Nanobody design review: hydroxymyristoyl-ACP dehydratase

The target was hydroxymyristoyl-ACP dehydratase from Pseudomonadota, an enzyme of bacterial fatty acid synthesis. Its site combined an N-terminal strand, nearby loops and a helix bearing both hydrophobic and charged side chains.

Target sequence: MRRVIADDHPALAGHFPGNPIVPGVLILDEVLRAAEQWRGQFRLKKVESVKFTSTLKPGNAFSIKLHEEGRSYIAFECLLGGTTLATGRLKVELDAGES

Starting binder, a nanobody (VHH) of 126 residues: EVQLVESGGGVVQPGGSLRLSCAASGFTLSRHSMHWVRQAPGKGPEWVSSILSVGGLPLYADSVKGRFTISRDNSKNTLYLQMNSLRPEDTALYYCARTGRKRNPDDEDAVYLAYSSQGTLVTVSS

Folding the sequences together gives this model.
Amino acid sequence: MRRVIADDHPALAGHFPGNPIVPGVLILDEVLRAAEQWRGQFRLKKVESVKFTSTLKPGNAFSIKLHEEGRSYIAFECLLGGTTLATGRLKVELDAGES
Amino acid sequence: EVQLVESGGGVVQPGGSLRLSCAASGFTLSRHSMHWVRQAPGKGPEWVSSILSVGGLPLYADSVKGRFTISRDNSKNTLYLQMNSLRPEDTALYYCARTGRKRNPDDEDAVYLAYSSQGTLVTVSS
């Protein structure tokens, strides 16, 4: 999946004046949403081994790679043009009754 | 219409406490990641805290850990920031924000922080 952090937005609220910020929490939020789109609803128990290795600027597109590790983990890697931006693992309980 | 309205700011002495509120309308607050951001006079914006939509996990900037607590009341569709042990460097205009998304036909989602232009002012001074 690809995501772009917008620099300017037409929403009802204002924007960060003159100093664009893309905190790691926005990247993590997009990882969690991508995981939900991929596997449906799940319970997030813990975020483990998170490492942010590059700075993301607004307007840059990044991709999210997800895969399961056993039954309890989703591993993620975020890439900016082939450069690792972030990695980590989500401890989850997948909703087995959904199907 | 989507709206975020902050309140609860004021003047308080160092060591004091305040609780900020953010009333949301036009969307269900618990289905979105919510954030507090502050901007001190003459400084750039600083992320303070978030509560993630998945799992409700609270996150904090190092500068506020142990002093601030983010929470929400889903029945009132309201986000809170409890601020304790306030310091002069916490003086800022505080905004709540929501992660927003706009789908693009080119299969890229644009992601942004949406917040009101007003905020609520916190002044920590003797």
């Amino acid at each position: 999946m690809r995501r772009v952090i917008a620099d300017d937005h037409p929403a009802l609220a204002g924007h960060f004046p003159g100093n664009p910020i893309v905190p790691g929490v926005l990247i993590l939020d997009e990882v969690l949403r991508a995981a939900e789109q991929w596997r449906g609803q799940f319970r997030l128990k813990k975020v483990e081994s998170v490492k942010f290795t590059s700075t993301l600027k607004p307007g840059n597109a990044f991709s999210i790679k997800l895969h399961e590790e056993g039954r309890s983990y989703i591993a993620f890697e975020c890439l900016l043009g082939g450069t690792t931006l972030a990695t980590g693992r989500l401890k989850v309980e997948l909703d087995a009754g959904e199907s | 219409e989507v709206q975020l309205v902050e309140s609860g700011g004021g003047v308080v002495q160092p060591g004091g406490s305040l609780r900020l509120s953010c009333a949301a309308s036009g969307f269900t607050l618990s289905r979105h990641s919510m954030h507090w951001v502050r901007q001190a006079p003459g400084k750039g914006p600083e992320w303070v805290s978030s509560i993630l939509s998945v799992g409700g996990l609270p996150l904090y900037a190092d500068s506020v850990k142990g002093r601030f607590t983010i929470s929400r009341d889903n029945s009132k569709n309201t986000l809170y920031l409890q601020m304790n042990s306030l310091r002069p460097e916490d003086t800022a205009l505080y905004y709540c924000a929501r992660t927003g998304r706009k789908r693009n036909p080119d299969d890229e989602d644009a992601v942004y922080l949406a917040y009101s232009s007003q905020g609520t002012l916190v002044t920590v001074s003797s």

Numbering is sequential along each chain and follows no antibody scheme. Initially, binder S33, L52 and R101 met the target helix, V111 paired with the target strand, and Y115 rested on target H15 and F16. All structures and shifts in binding were computational predictions, unconfirmed by measurement.

1. With L57K and Y115T, predicted binding was worse than that of the starting design. Binder Y115 had rested against target H15 and F16, while L57 only grazed target V47. The variant could not be placed reliably on the target. Threonine probably covered the target's rings poorly, though the two changes were not separated.

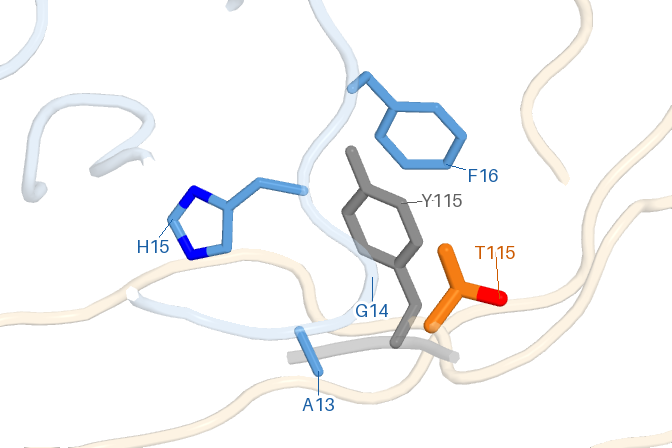
Y115T near target H15 and F16, with the old side chain gray, the new one orange and target residues blue. The close-ups each come from a single predicted structure, whose polar contacts are dashed; the discussion ignores those that don't recur across predictions.

2. According to the model, S50R and G55D likely diminished binding. Binder S50 had lain at the edge of target V25, and G55 at the edge of target L44. No dependable complex emerged, perhaps because larger, charged residues suited these hydrophobic neighbors badly.

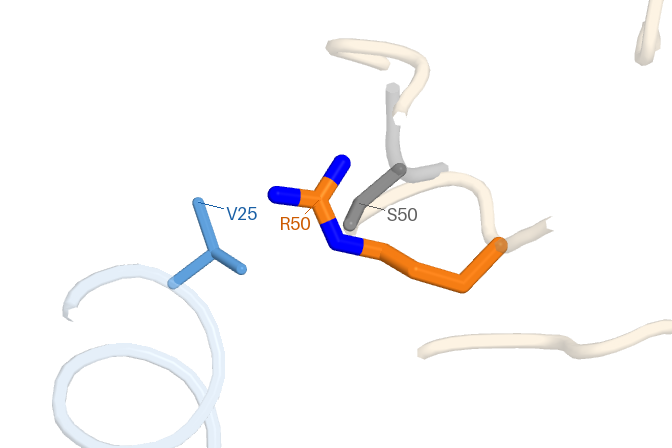
S50R beside target V25.

3. In the computational screen, A114L was predicted to leave binding about unchanged. Neither alanine nor leucine held a steady contact with the target, so the added bulk apparently found nothing to cover. The starting design was kept.

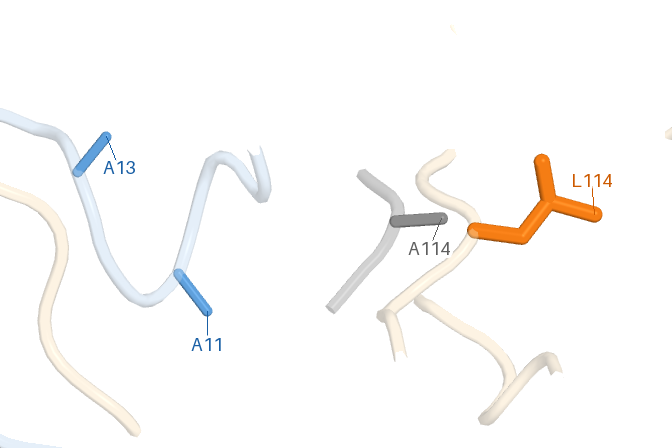
A114L with target A11 and A13.

4. After H35M, R101E and Y115F, modelled binding was worse than that of the starting design. Binder H35 had skimmed target V25 and D29, R101 had formed a salt bridge with target E30, and Y115 had covered target H15 and F16. The variant's position was uncertain. Glutamate at 101 would be expected to repel target E30, but that effect was not isolated.

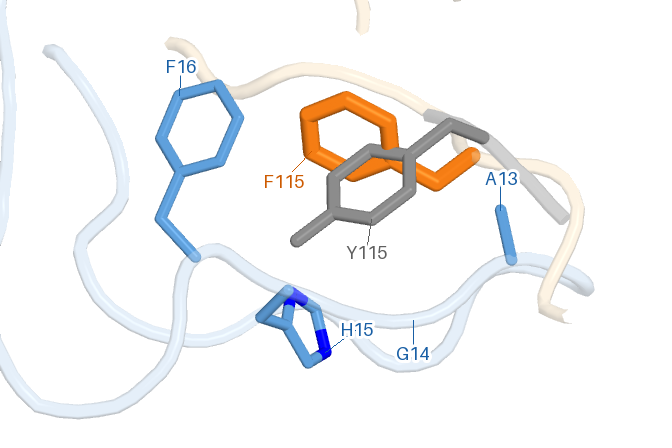
Y115F near target H15 and F16, with the variant laid onto the earlier design's pose.

5. The model indicated that K102Y and V111R likely reduced binding. Binder K102 had no steady partner, whereas V111 lay against target I5 and E30 and made backbone hydrogen bonds with target V4 and A6. No reliable arrangement was found. A long, charged arginine may have fitted poorly beside the paired strands.

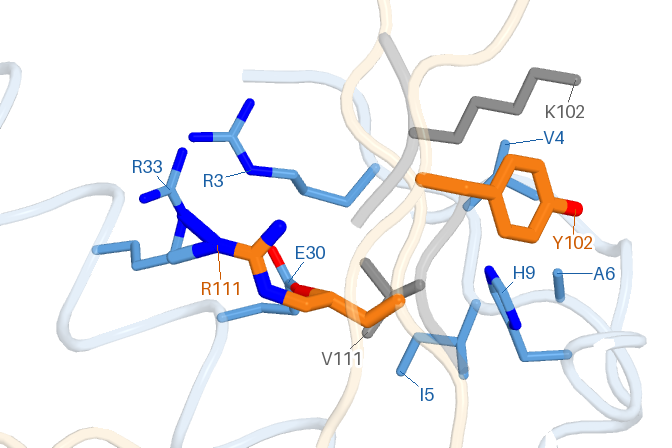
V111R and K102Y with target V4, I5, A6, E30 and R33.

6. Together, D109E, A110V and V111I were predicted to strengthen binding. Where binder D109 had only brushed target V4, E109 made backbone hydrogen bonds with target R2 and V4 and salt bridges with R3 and R33, despite the like charge of E30 nearby. Binder V110 met target A6, and I111 added target R3 to the contacts valine had made. Elsewhere, binder L52 gained target D29 and V37 lost target F16. Longer strand pairing plausibly helped, though no single change could be credited. All three were carried forward.

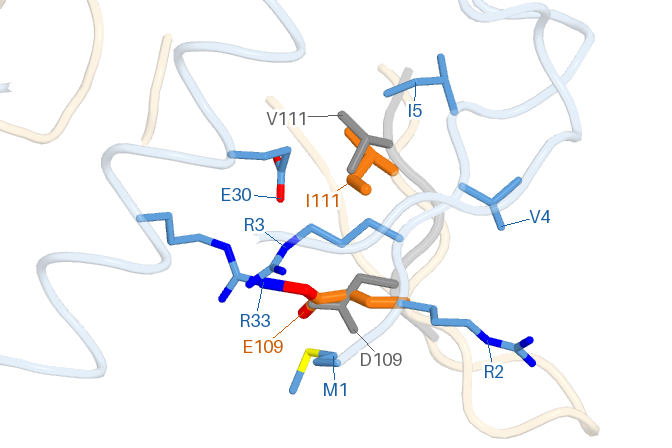
V111I and D109E with target R2, R3, V4, I5, E30 and R33.

7. With S33R, L52S and I111M, computed binding was far worse than that of the best design so far. Binder S33 had hydrogen-bonded to target D29, L52 had covered target D29 and L32, and I111 had fitted against target R3, I5 and E30. Disturbing the helix and strand contacts at once may explain why no trustworthy complex was obtained.

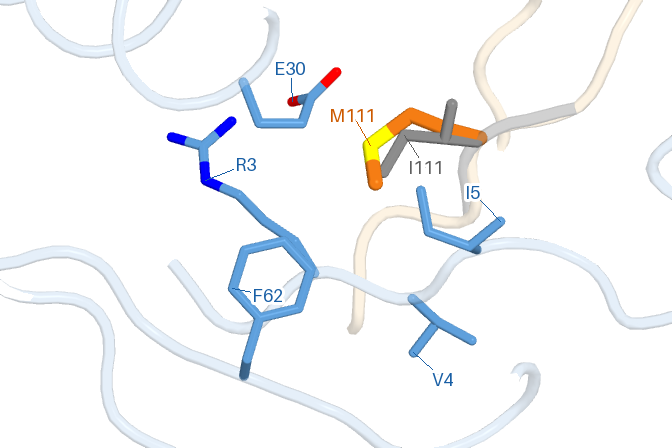
I111M among target R3, I5, E30 and F62.

8. By the model's account, V54N, E108D and Y112L likely diminished binding. Binder V54 had leaned on target L32, E36 and F42, E108 had formed a salt bridge with target R2, and Y112 had made only glancing contacts. The new contacts could not be established. Polar asparagine on a largely hydrophobic patch, or the shorter reach of aspartate, could have contributed.

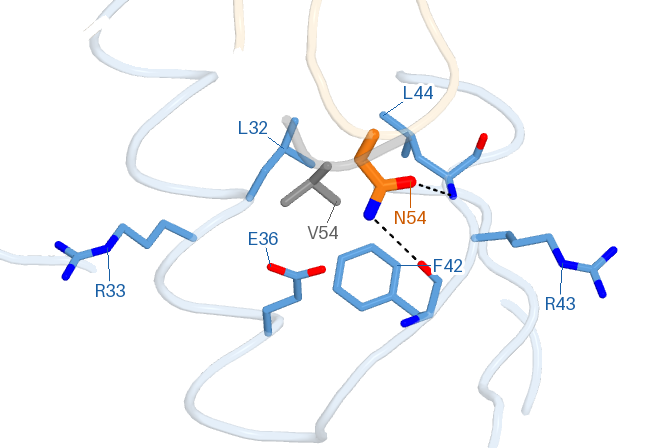
V54N near target L32, E36 and F42.

9. The screen predicted that L29I, I111V and Y112W would leave binding about the same. Binder position 29 stayed out of contact, V111 kept the backbone bonds but lost packing with target R3 and I5, and W112 settled against target A6. Elsewhere the binder gained contacts with target L12, F16 and D29, while its L59 left target V25. Gains and losses may have cancelled, and the changes were not kept.

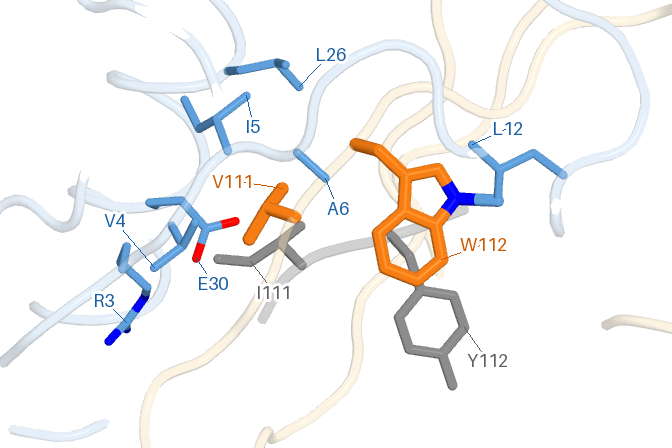
I111V and Y112W with target R3, I5, A6, L12 and E30.

10. After Y112W alone, predicted binding was better than that of the best design so far. Tyrosine had scarcely reached target A6 and H9, whereas tryptophan lay against H9 and L12, probably helped by its larger ring system. Binder V37 regained target F16 and V54 reached target R33, although E109 lost its salt bridge to target R3 and V110 its packing against target A6. W112 was carried forward.

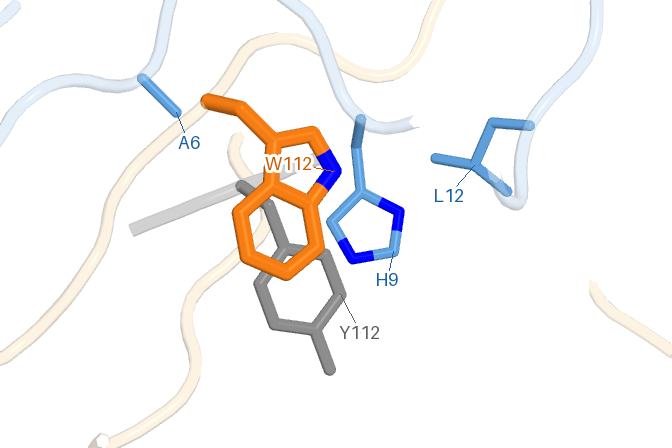
Y112W with target A6, H9 and L12.

11. According to the model, R101L likely diminished binding sharply. Binder R101 had paired with target E30 and lain along target R33, despite sharing the latter's positive charge. Leucine could form no salt bridge, which may be why the variant had no well-defined position on the target.

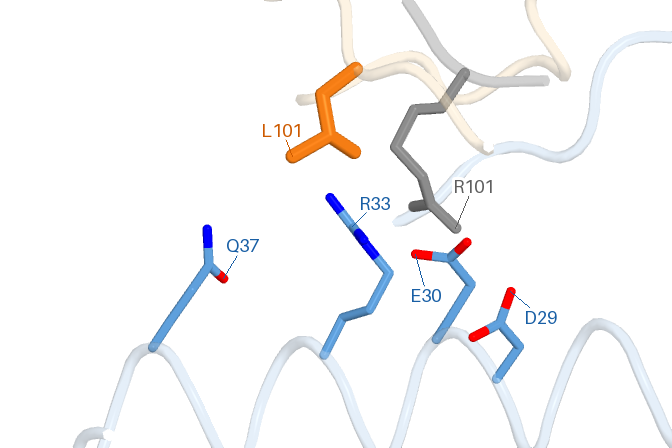
R101L near target D29, E30, R33 and Q37.

12. In the screen, R101H and I111T were predicted to weaken binding. Binder H101 stayed against target R33 and hydrogen-bonded to it, but lost the salt bridge with target E30. Binder T111 kept the backbone pairing and hydrogen-bonded to target E30, while giving up R3 and I5. These polar gains, even with new salt bridges from binder E109 to target R3 and R33, apparently did not repay the losses.

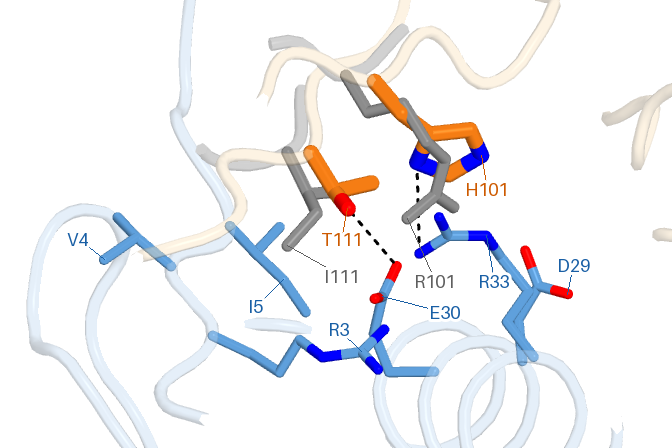
I111T and R101H with target R3, I5, E30 and R33.

13. With D106E and L113S, modelled binding was far better than that of the best design so far. Binder L113 had rested on target L26, but the nanobody shifted, and S113 sat against target D8 and P10 with a backbone hydrogen bond to D8. Binder H35 and V37 also met target P10, and P45 made a backbone bond with target G14. Binder V37 and P45 left target F16, and W47 left target V25. The small serine may have permitted this seating, since E106 only grazed target R2, but neither change was tested alone. Both were carried forward.

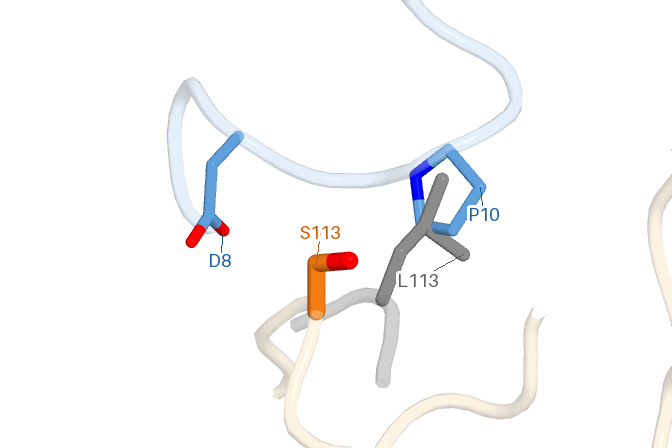
L113S with target D8 and P10, the old binder laid onto the new pose.

14. The model indicated that I111M likely reduced binding greatly. Methionine retained the backbone bonds and the contacts with target I5 and E30, and added R3 and V4. Binder T99 traded packing against target P10 for a hydrogen bond to H9, and E108 lost target A61. These contacts did not explain so large a drop.

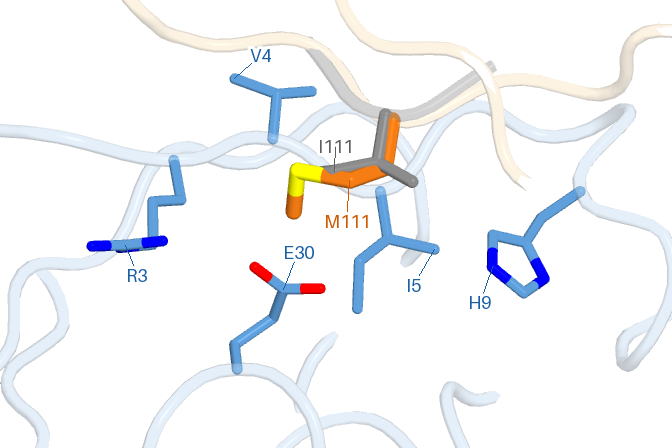
I111M with target R3, V4, I5, H9 and E30.

15. Combined, S53F, L59T and E109R were predicted to weaken binding severely. Binder S53 had skimmed target D29 and R33, L59 had covered target V25, and E109 had formed a salt bridge with target R3. No reliable complex emerged. Arginine facing arginine was a plausible cause, as were extra bulk at 53 and less hydrophobic surface at 59.

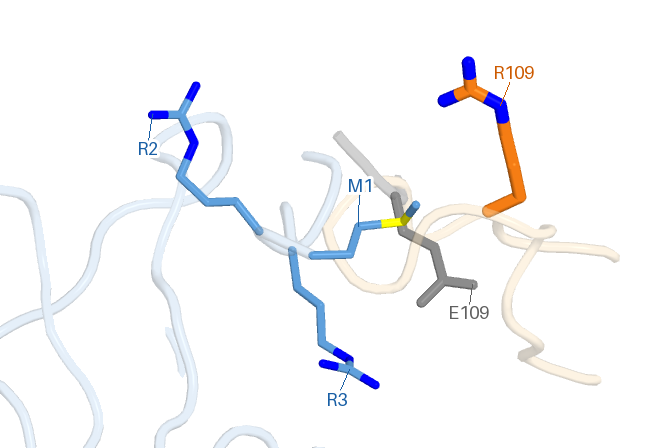
E109R near target M1, R2 and R3, with the variant laid onto the earlier design's pose.

16. After I111V, computed binding was far worse than that of the best design so far. Valine preserved the backbone bonds with target V4 and A6 but no longer pressed against I5 and E30, and binder R103 and E109 both lost target M1. One carbon smaller than isoleucine, it probably left the space underfilled.

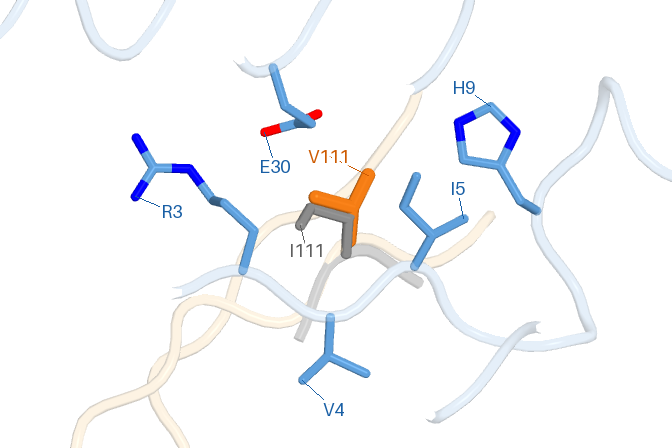
I111V with target R3, V4, I5, H9 and E30.

17. By the model's account, D107N, E109G and V110I likely diminished binding by a wide margin. Binder D107 and V110 had made only faint contacts, whereas E109 had paired with the target strand and its R3 side chain. The variant could not be positioned with confidence. Glycine removed a charge and may have loosened the loop, although its share of the loss was unknown.

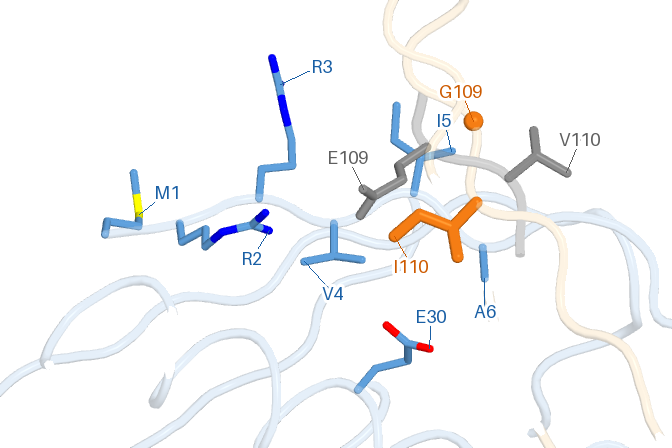
E109G and V110I along target M1 to A6, with E30.

18. In the screen, R103D was predicted to weaken binding greatly. Binder R103 had lain against target M1, and aspartate found no steady partner. Binder E108 also lost target A61, E109 lost target M1, and S113 lost its hydrogen bond to target D8. Another negative charge may have distorted this already acidic binder loop.

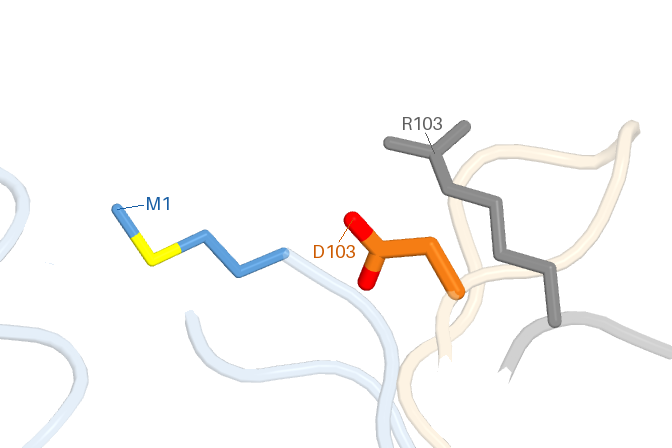
R103D near target M1.

The best design overall was variant 13, carrying D106E, D109E, A110V, V111I, Y112W and L113S. Its interface was modelled with confidence, and its predicted binding was far better than that of the starting design.

Final sequence: EVQLVESGGGVVQPGGSLRLSCAASGFTLSRHSMHWVRQAPGKGPEWVSSILSVGGLPLYADSVKGRFTISRDNSKNTLYLQMNSLRPEDTALYYCARTGRKRNPEDEEVIWSAYSSQGTLVTVSS

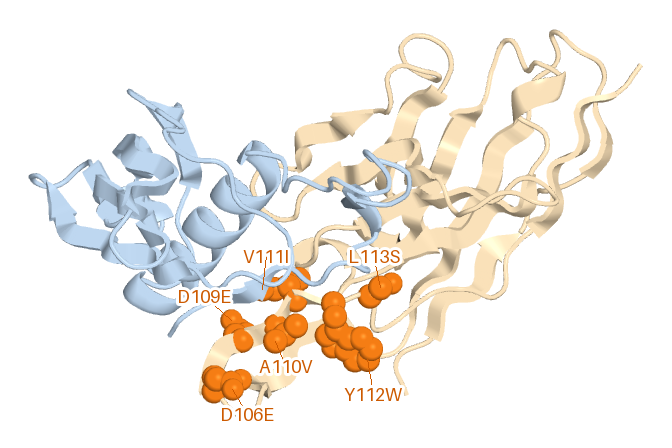
The whole final complex, with the target pale blue, the binder pale orange and side chains that differ from the start as orange spheres.

The predictions favored a binder whose long loop paired with the target's N-terminal strand through the backbone at 109 and 111. Glutamates at binder 108 and 109 complemented target R2 and R3. Isoleucine suited 111, against target I5 and E30, where both methionine and valine fared far worse in the final pose. Single changes also supported arginine at binder 101, facing target E30 and R33, arginine at 103, beside target M1, and tryptophan at 112, although that was tested before the pose shifted and was not among the final contacts.

The favored pose also had serine at binder 113, introduced alongside E106, and surrounded target P10 with binder H35, V37, A97 and T99. Along the target helix, it kept a small hydrogen-bonding side chain at binder 33 for target D29, and hydrophobic ones at 52, 54 and 59 for target D29, L32 and V25. The predictions argued against leucine at 101 and aspartate at 103. Less directly, because the changes came in groups, they disfavored removing the acid at 109, adding charge at 50, 55 or 111, and making the hydrophobic helix contacts polar.